Student: The target is a DUF2799 domain-containing protein from Vibrionales: MKKISYLTVFLLLGCSSVPQTAEEYWFGQGERFGSRGHNIETDALAKMKEKVPFNEAAYLDGYNKGISEYCDPFQAFEKGIRGVRYTGQCDEQKEVVMIKAEWQRGWDAFIGYDFGYK

The starting antibody Fv is: VH: QVQLVQSGAEVKKPGASVKVSCKAFGYSFLYSAIHWVRQAPGQGLEWVGWINAYNGNTNYAQKFQGRVTMTRDTSISTAYMELSRLRSDDTAVYYCARKTLGYTGRRDFDYWGQGTMVTVSS VL: DIQMTQSPSSVSASVGDRVTIACRASQSIDDNLNWYQQRPGKAPQLLIYAASNLHSGVPSRFSGSGSGTDFTLTINSLQPEDFATYYCQQSDNYPRTFGGGTKLEIK

Predicted structure:
Amino acid sequence: MKKISYLTVFLLLGCSSVPQTAEEYWFGQGERFGSRGHNIETDALAKMKEKVPFNEAAYLDGYNKGISEYCDPFQAFEKGIRGVRYTGQCDEQKEVVMIKAEWQRGWDAFIGYDFGYK
Amino acid sequence: QVQLVQSGAEVKKPGASVKVSCKAFGYSFLYSAIHWVRQAPGQGLEWVGWINAYNGNTNYAQKFQGRVTMTRDTSISTAYMELSRLRSDDTAVYYCARKTLGYTGRRDFDYWGQGTMVTVSS
Amino acid sequence: DIQMTQSPSSVSASVGDRVTIACRASQSIDDNLNWYQQRPGKAPQLLIYAASNLHSGVPSRFSGSGSGTDFTLTINSLQPEDFATYYCQQSDNYPRTFGGGTKLEIK
Repeated sequence: MKKISYLTVFLLLGCSSVPQTAEEYWFGQGERFGSRGHNIETDALAKMKEKVPFNEAAYLDGYNKGISEYCDPFQAFEKGIRGVRYTGQCDEQKEVVMIKAEWQRGWDAFIGYDFGYK
Repeated sequence: QVQLVQSGAEVKKPGASVKVSCKAFGYSFLYSAIHWVRQAPGQGLEWVGWINAYNGNTNYAQKFQGRVTMTRDTSISTAYMELSRLRSDDTAVYYCARKTLGYTGRRDFDYWGQGTMVTVSS
Repeated sequence: DIQMTQSPSSVSASVGDRVTIACRASQSIDDNLNWYQQRPGKAPQLLIYAASNLHSGVPSRFSGSGSGTDFTLTINSLQPEDFATYYCQQSDNYPRTFGGGTKLEIK
């Protein structure tokens, strides 16, 4: 039975998918939230912390990677022109001034040239 | 029980610098942006800037650019604001405030430090 | 910079009165307007965020309204603890800017 136990553990580690560690899980959740422009602290974290031991460092590293990608100033126009409202998602980024300006330019195009801004 | 506790009152001469501290309790400091707001005696409120506690990035009001430096020490959950080349019109109470955590649409300040009086007199 | 203009600069009222305080932005700020109460010698305290949302623990006699450029704080049935200075603050853009304040005094 020990051979079966070792084989079972080996198969779980070496099969078609590798099980996530808590570190990998929380980095992934951080990146998911950041890349979507969600706030770093959300009510959803409480339920997730019940299922997987919280790794704050991994979550913060993932979140900061995701939010920096989301808040790329060279992609801000595209978010605006696709009708995504700026709600403060990038207020805490270094490039916030450029991001907001490009986002607004995209948003103005989204709501239409024909809305005759006086 | 979120709390921001600031350092004590300071008296300075023109041309000096002052460094005010703001220690955070009761929440994960790394999640927050700390804003600094000042109030001259008998006057209203004036925003100075913010610091991101995680990475140390800052944003300053243009009026203070070149004279203010904001830093933090994450090991003691403390933010700092240093103002240099002080003038008499820098006399004010200096507050730190936390940008409300939680949902993306929050841009308000839900907790404030008690304030630090900085007096600049010749 | 977005200029915030509050009116009146001061008001005298009695306990039980209804008071309104106006705040106007120099450009549209959508609903990105917050209200703070400051008692003498104390730090400001959040009352209302995003124009109309009461902060946790704030009594329901406080209400906020408006969007765009014109905003109002209303206090129904004033209580003794409501005598303070009130500030509006825009959070639409940097720098964050405050109104000049409205001092509410007991008559």

How does it sit?

Tutor: Every structure and outcome here comes from prediction, not from measured binding. Numbering is sequential along each chain; antibody residues are marked heavy or light, and unmarked residues are the target's.

Heavy Y31 lies against I40, E41, E56 and L60, with heavy L30 and Y54 also covering L60. The heavy CDR3 backbone hydrogen-bonds to N39, while the light chain reaches R85, D91, V96 and K100.

Student: What does heavy T to H at position 104 do?

Tutor: The threonine skims G37, H38, N39, T87 and Q89. This design outperforms the start in silico and becomes the reference, the basis for further swaps. Histidine rests on N39 and the pose shifts, bringing heavy H35, K99 and L101 onto E92, so the benefit may be partly indirect.

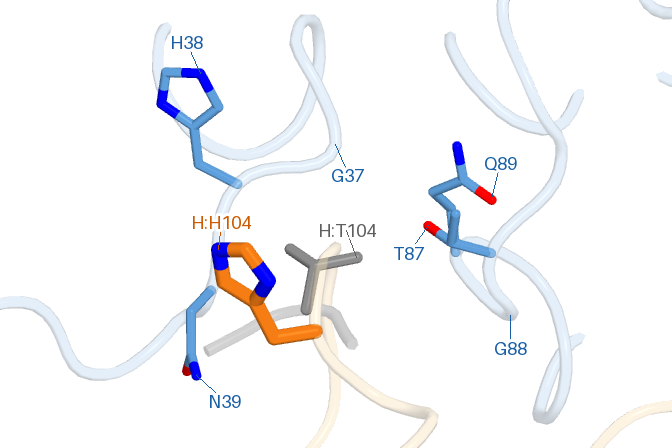
Heavy position 104, T to H, near N39 and Q89, with the old side chain gray, the new orange and target residues blue. In every panel, a dashed line is a polar contact in that particular model; some don't hold up in repeat predictions, and the text doesn't count them.

Student: And light D to E at position 30?

Tutor: This CDR1 aspartate forms a salt bridge with R85. The design scores level with the reference, which stays. Glutamate keeps the bridge, suggesting either length serves.

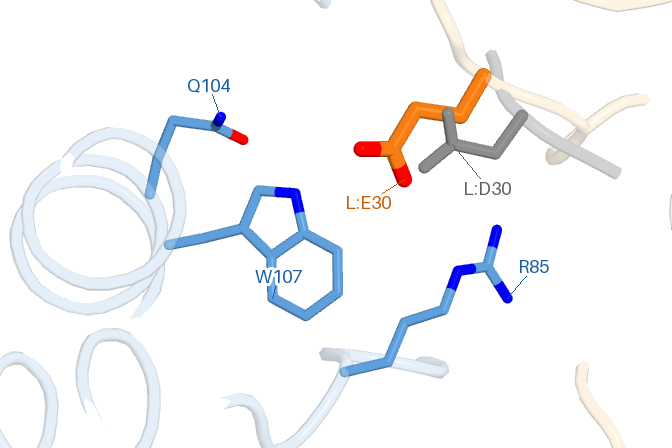
Light position 30, D to E, beside R85.

Student: Heavy Y to F at position 31, with Y to R at 103?

Tutor: Heavy Y31 occupies the I40 and L60 patch, and heavy Y103 leans on Q89. The pair scores below the reference. Phenylalanine adds F54 and Y59, and arginine makes a backbone bond with G37, so the contacts don't explain the drop.

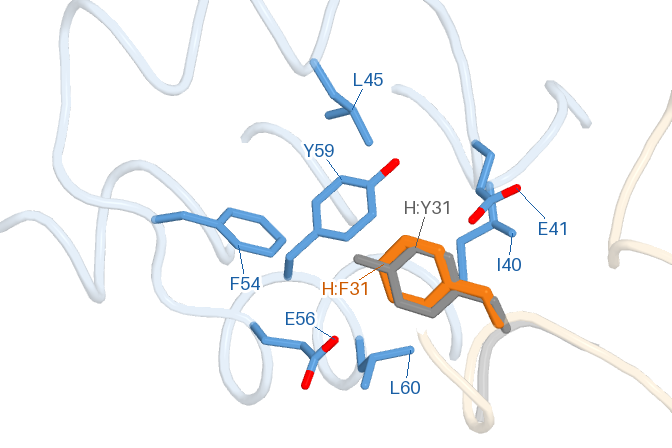
Heavy position 31, Y to F, among I40, F54 and L60.

Student: What about heavy G to N at position 102?

Tutor: The glycine grazes Y63, G88 and Q89. The calculation favors asparagine, making this the reference. It settles against N39, which also bonds to the heavy H104 backbone. A small polar side chain probably suits this polar loop.

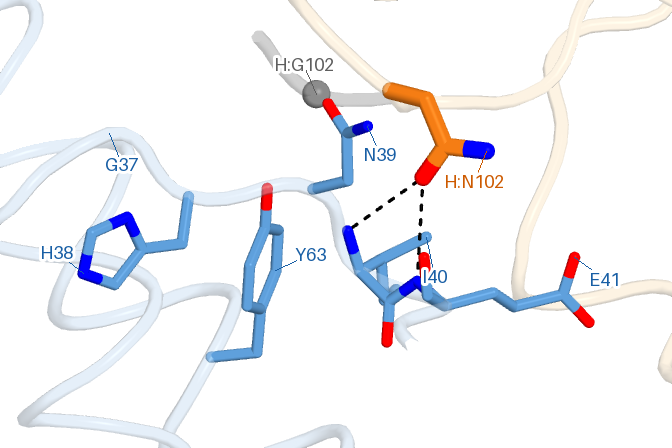
Heavy position 102, G to N, near N39 and E41.

Student: Suppose we combine heavy Y to F at position 31, Y to D at 54 and N to S at 59 with light Y to L at 94?

Tutor: Both heavy tyrosines cover L60, heavy N59 brushes V96, and light Y94 contacts D91 and bonds to E92. This design underperforms badly in silico. No reliable placement emerges, and no single swap can be blamed.

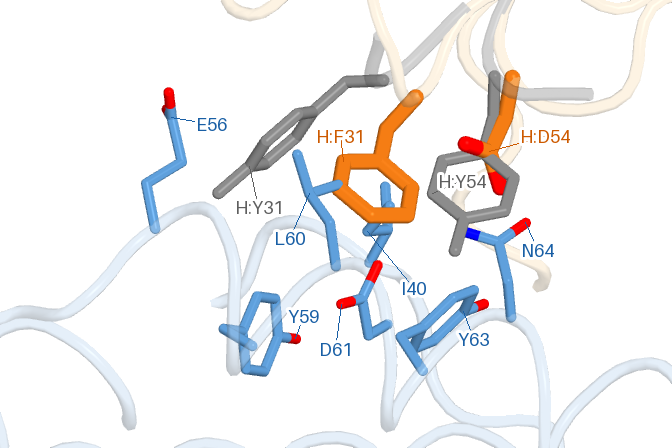
Heavy positions 31, Y to F, and 54, Y to D, overlaid on the earlier pose near L60 and N64.

Student: Heavy H to I at position 35?

Tutor: This CDR1 histidine hydrogen-bonds to E92. The swap scores far below the reference, and its pose is uncertain. Isoleucine cannot supply that bond, which may be the cause.

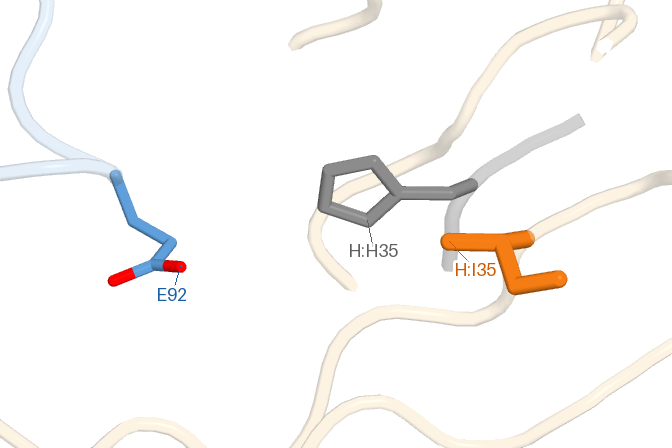
Heavy position 35, H to I, with E92.

Student: How does heavy L to F at position 101 fare?

Tutor: The leucine sits against E92. Phenylalanine is strongly disfavored by the calculation. It keeps E92 and reaches I40, but light Y94 loses its bond to E92. Perhaps the ring fits this space poorly.

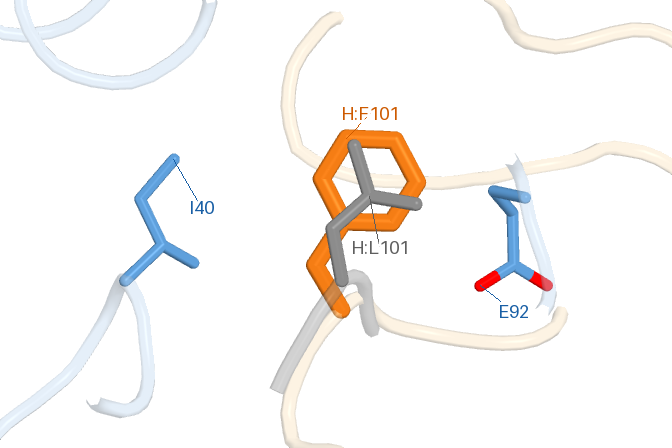
Heavy position 101, L to F, with I40 and E92.

Student: Heavy Y to M at position 31, plus N to V at 52?

Tutor: The tyrosine contacts I40, E41, E56, Y59 and L60; the CDR2 asparagine bonds to the E92 backbone. Together the swaps score above the reference and are carried forward. Methionine trades E56 for the hydrophobic F54, valine rests on E92, and heavy Y54 and N55 gain bonds to N64. Either swap could be responsible.

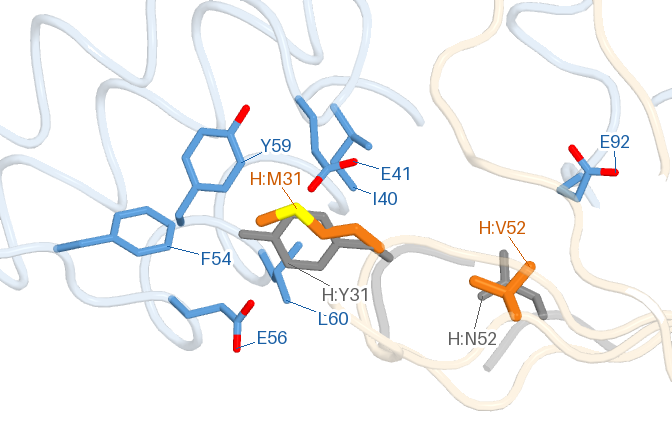
Heavy positions 31, Y to M, and 52, N to V, with F54, L60 and E92.

Student: And heavy L to K at position 30, with Y to A at 54?

Tutor: Both old residues touch L60, and heavy Y54, in CDR2, also spans I40 and N64. The design falls far below the reference. Lysine retains L60, but alanine hardly reaches N64, pointing to the missing ring as the likelier cause.

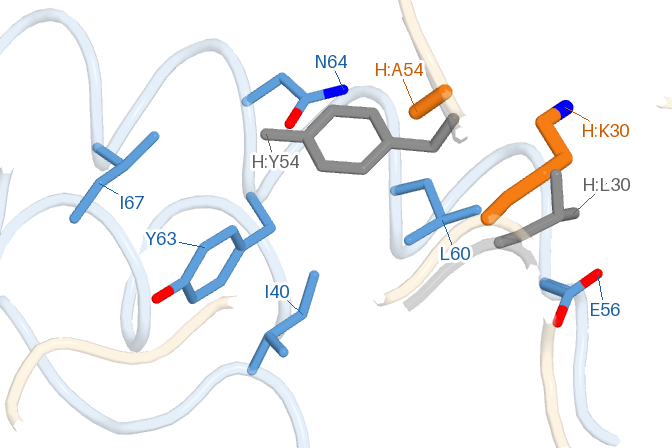
Heavy positions 54, Y to A, and 30, L to K, around L60 and N64.

Student: Heavy N to Y at position 102?

Tutor: In the reference, this asparagine lies on N39 and hydrogen-bonds to E41. Tyrosine underperforms in silico. It keeps N39 but loses the E41 bonds, plausibly because it is too large to place its polar group similarly.

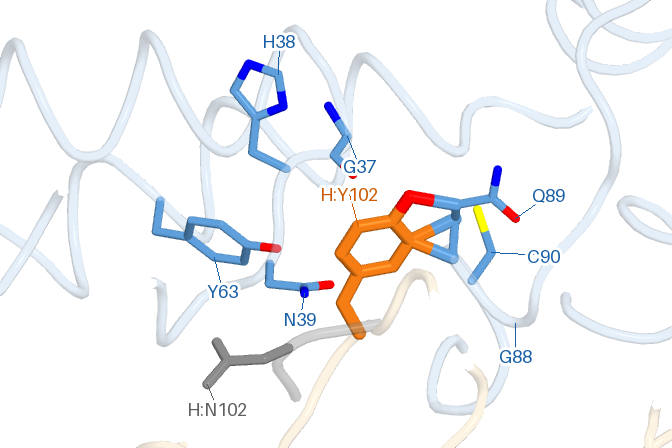
Heavy position 102, N to Y, near N39, with the old binder overlaid on the new pose.

Student: What happens with heavy Y to I at position 54?

Tutor: The tyrosine spans I40, L60 and N64, bonding to the last. The calculation strongly disfavors this swap. Isoleucine holds only L60, and heavy N55 and N102 lose hydrogen bonds. Hydrophobicity alone seems insufficient here.

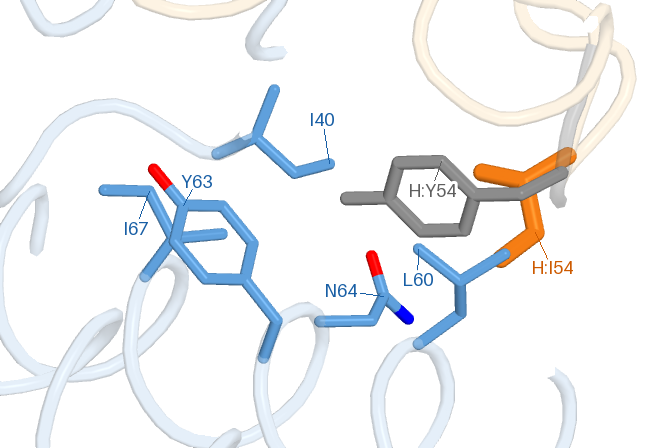
Heavy position 54, Y to I, near I40, L60 and N64.

Student: Consider heavy M to F at position 31, Y to N at 103 and H to P at 104, with light S to Y at 91.

Tutor: Heavy M31 sits by F54, heavy Y103 and H104 engage N39 and Q89, and light S91 grazes D91. The combination scores below the reference. Phenylalanine trades I40 for E56, the new heavy CDR3 residues make only glancing contact, and light Y91 finds no lasting partner. The loosened loop may be responsible, though nothing isolates it.

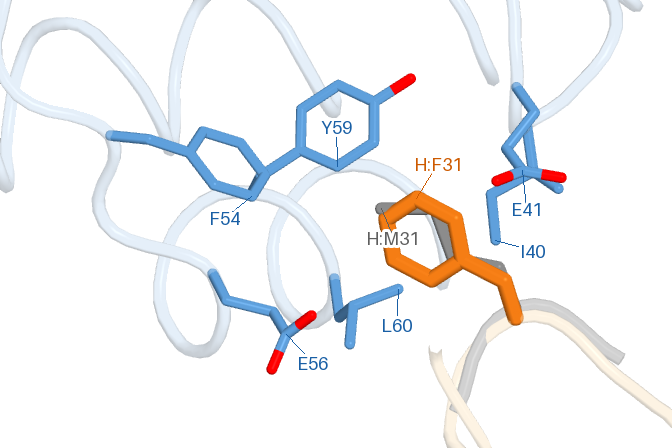
Heavy position 31, M to F, among F54, E56 and L60.

Student: Heavy L to H at position 101?

Tutor: The leucine now contacts both I40 and E92. Histidine underperforms by a wide margin in silico. It meets N39, I40 and E41 but leaves E92. As with phenylalanine, a flat ring seems a poor substitute for a branched aliphatic chain.

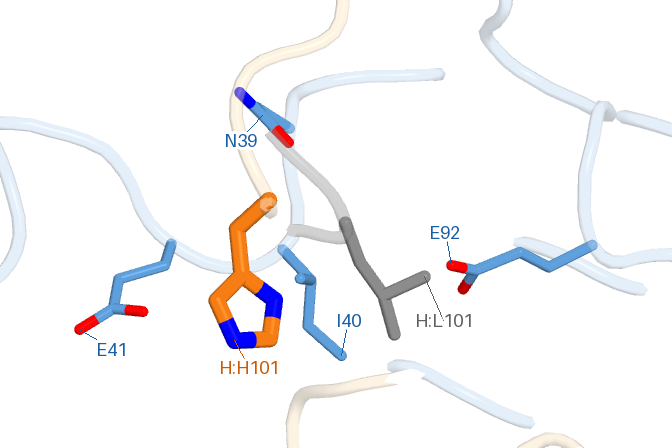
Heavy position 101, L to H, near I40, E41 and E92.

Student: What of heavy M to Y at position 31, N to D at 57, H to E at 104 and G to D at 105?

Tutor: Heavy M31 covers the I40 and L60 patch, heavy N57 has no stable partner, heavy H104 engages G37, N39, T87 and Q89, and heavy G105 brushes N39. This design outperforms the reference in silico and replaces it. Tyrosine hydrogen-bonds to E56, and heavy D57 meets K94, where opposite charges may help. Heavy E104 only skims N39, and heavy D105 has no consistent contact. The credit cannot be divided.

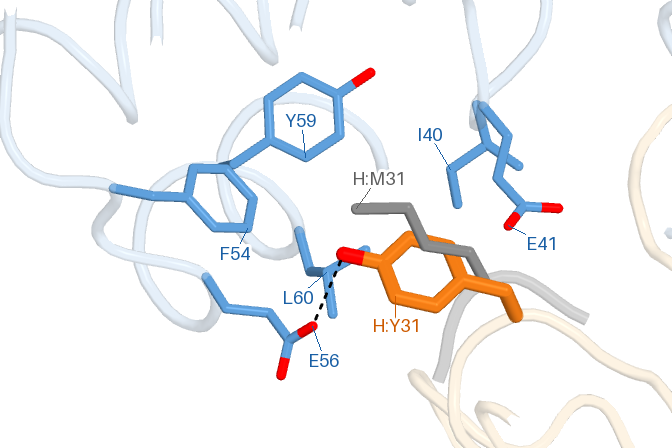
Heavy position 31, M to Y, near I40, E56 and L60.

Student: Heavy Y to T at position 54, with E to K at 104?

Tutor: The tyrosine covers I40, L60 and N64, while the glutamate just reaches N39. The pair scores far below the reference. Threonine retains only L60 and lysine stays peripheral, so losing the ring probably matters more.

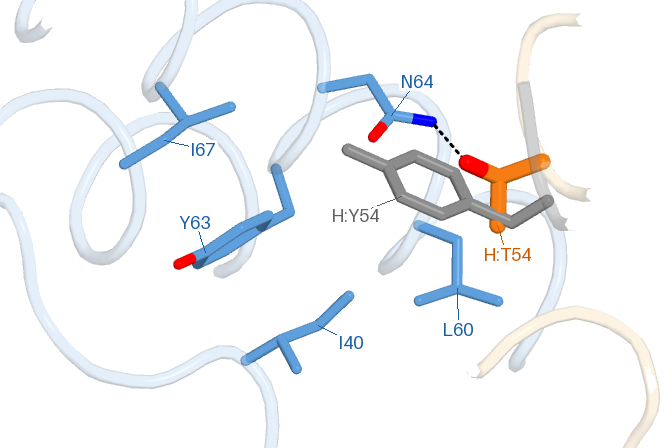
Heavy position 54, Y to T, near I40, L60 and N64.

Student: And heavy Y to W at position 54, D to I at 57 and Y to W at 103, with light N to Y at 93?

Tutor: Heavy Y54 spans I40, L60 and N64, heavy D57 meets K94, heavy Y103 lies across N39 and Q89, and light N93 skims V97 and K100. The set is heavily disfavored by the calculation. Both tryptophans make broad contact, isoleucine keeps K94, and tyrosine grazes K100, but heavy L30, W50 and N59 lose contacts. Added bulk may displace them, though no swap is isolated.

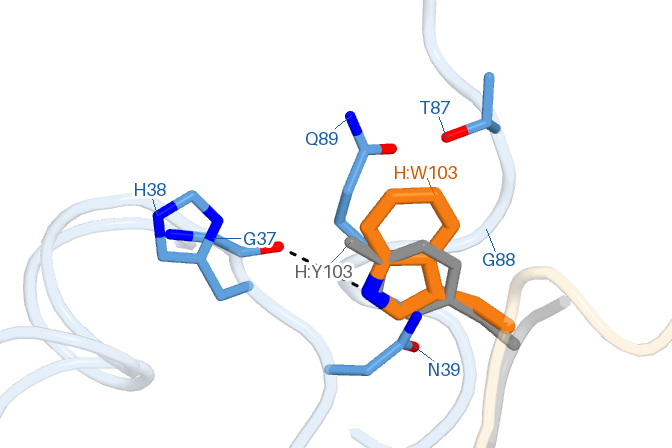
Heavy position 103, Y to W, near N39, T87 and Q89.

Student: Which design ranks highest overall?

Tutor: The standing reference, which scores far above the start: VH: QVQLVQSGAEVKKPGASVKVSCKAFGYSFLYSAIHWVRQAPGQGLEWVGWIVAYNGDTNYAQKFQGRVTMTRDTSISTAYMELSRLRSDDTAVYYCARKTLNYEDRRDFDYWGQGTMVTVSS VL: DIQMTQSPSSVSASVGDRVTIACRASQSIDDNLNWYQQRPGKAPQLLIYAASNLHSGVPSRFSGSGSGTDFTLTINSLQPEDFATYYCQQSDNYPRTFGGGTKLEIK

It carries heavy V52, D57, N102, E104 and D105, and its interface is predicted with confidence.

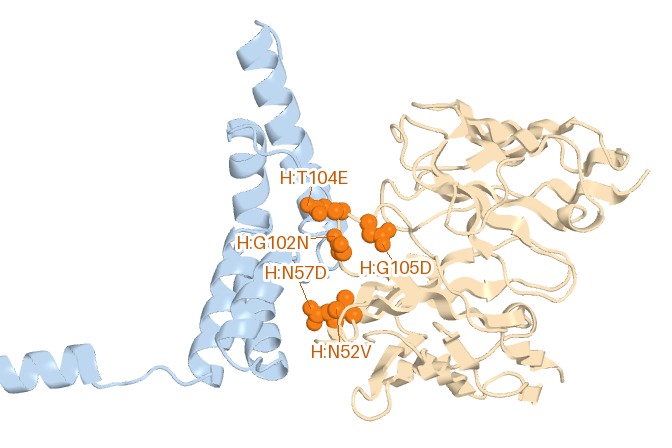
The final complex, with target pale blue, binder pale orange and side chains differing from the start as orange spheres.

Student: So what does this target want from a binder?

Tutor: The predictions favor an interface led by the heavy chain: tyrosine at heavy 54 across I40, L60 and N64, leucine at heavy 101 against I40 and E92, and a small polar asparagine at heavy 102 by N39. They also favor keeping histidine at heavy 35. Support for tyrosine or methionine at heavy 31, valine at heavy 52, aspartate at heavy 57 and tyrosine at heavy 103 is less direct, coming from combined swaps.

They disfavor rings at heavy 101, tyrosine at heavy 102 and isoleucine at heavy 35. Every design that replaces heavy Y54 scores far lower, though only isoleucine is assessed there alone.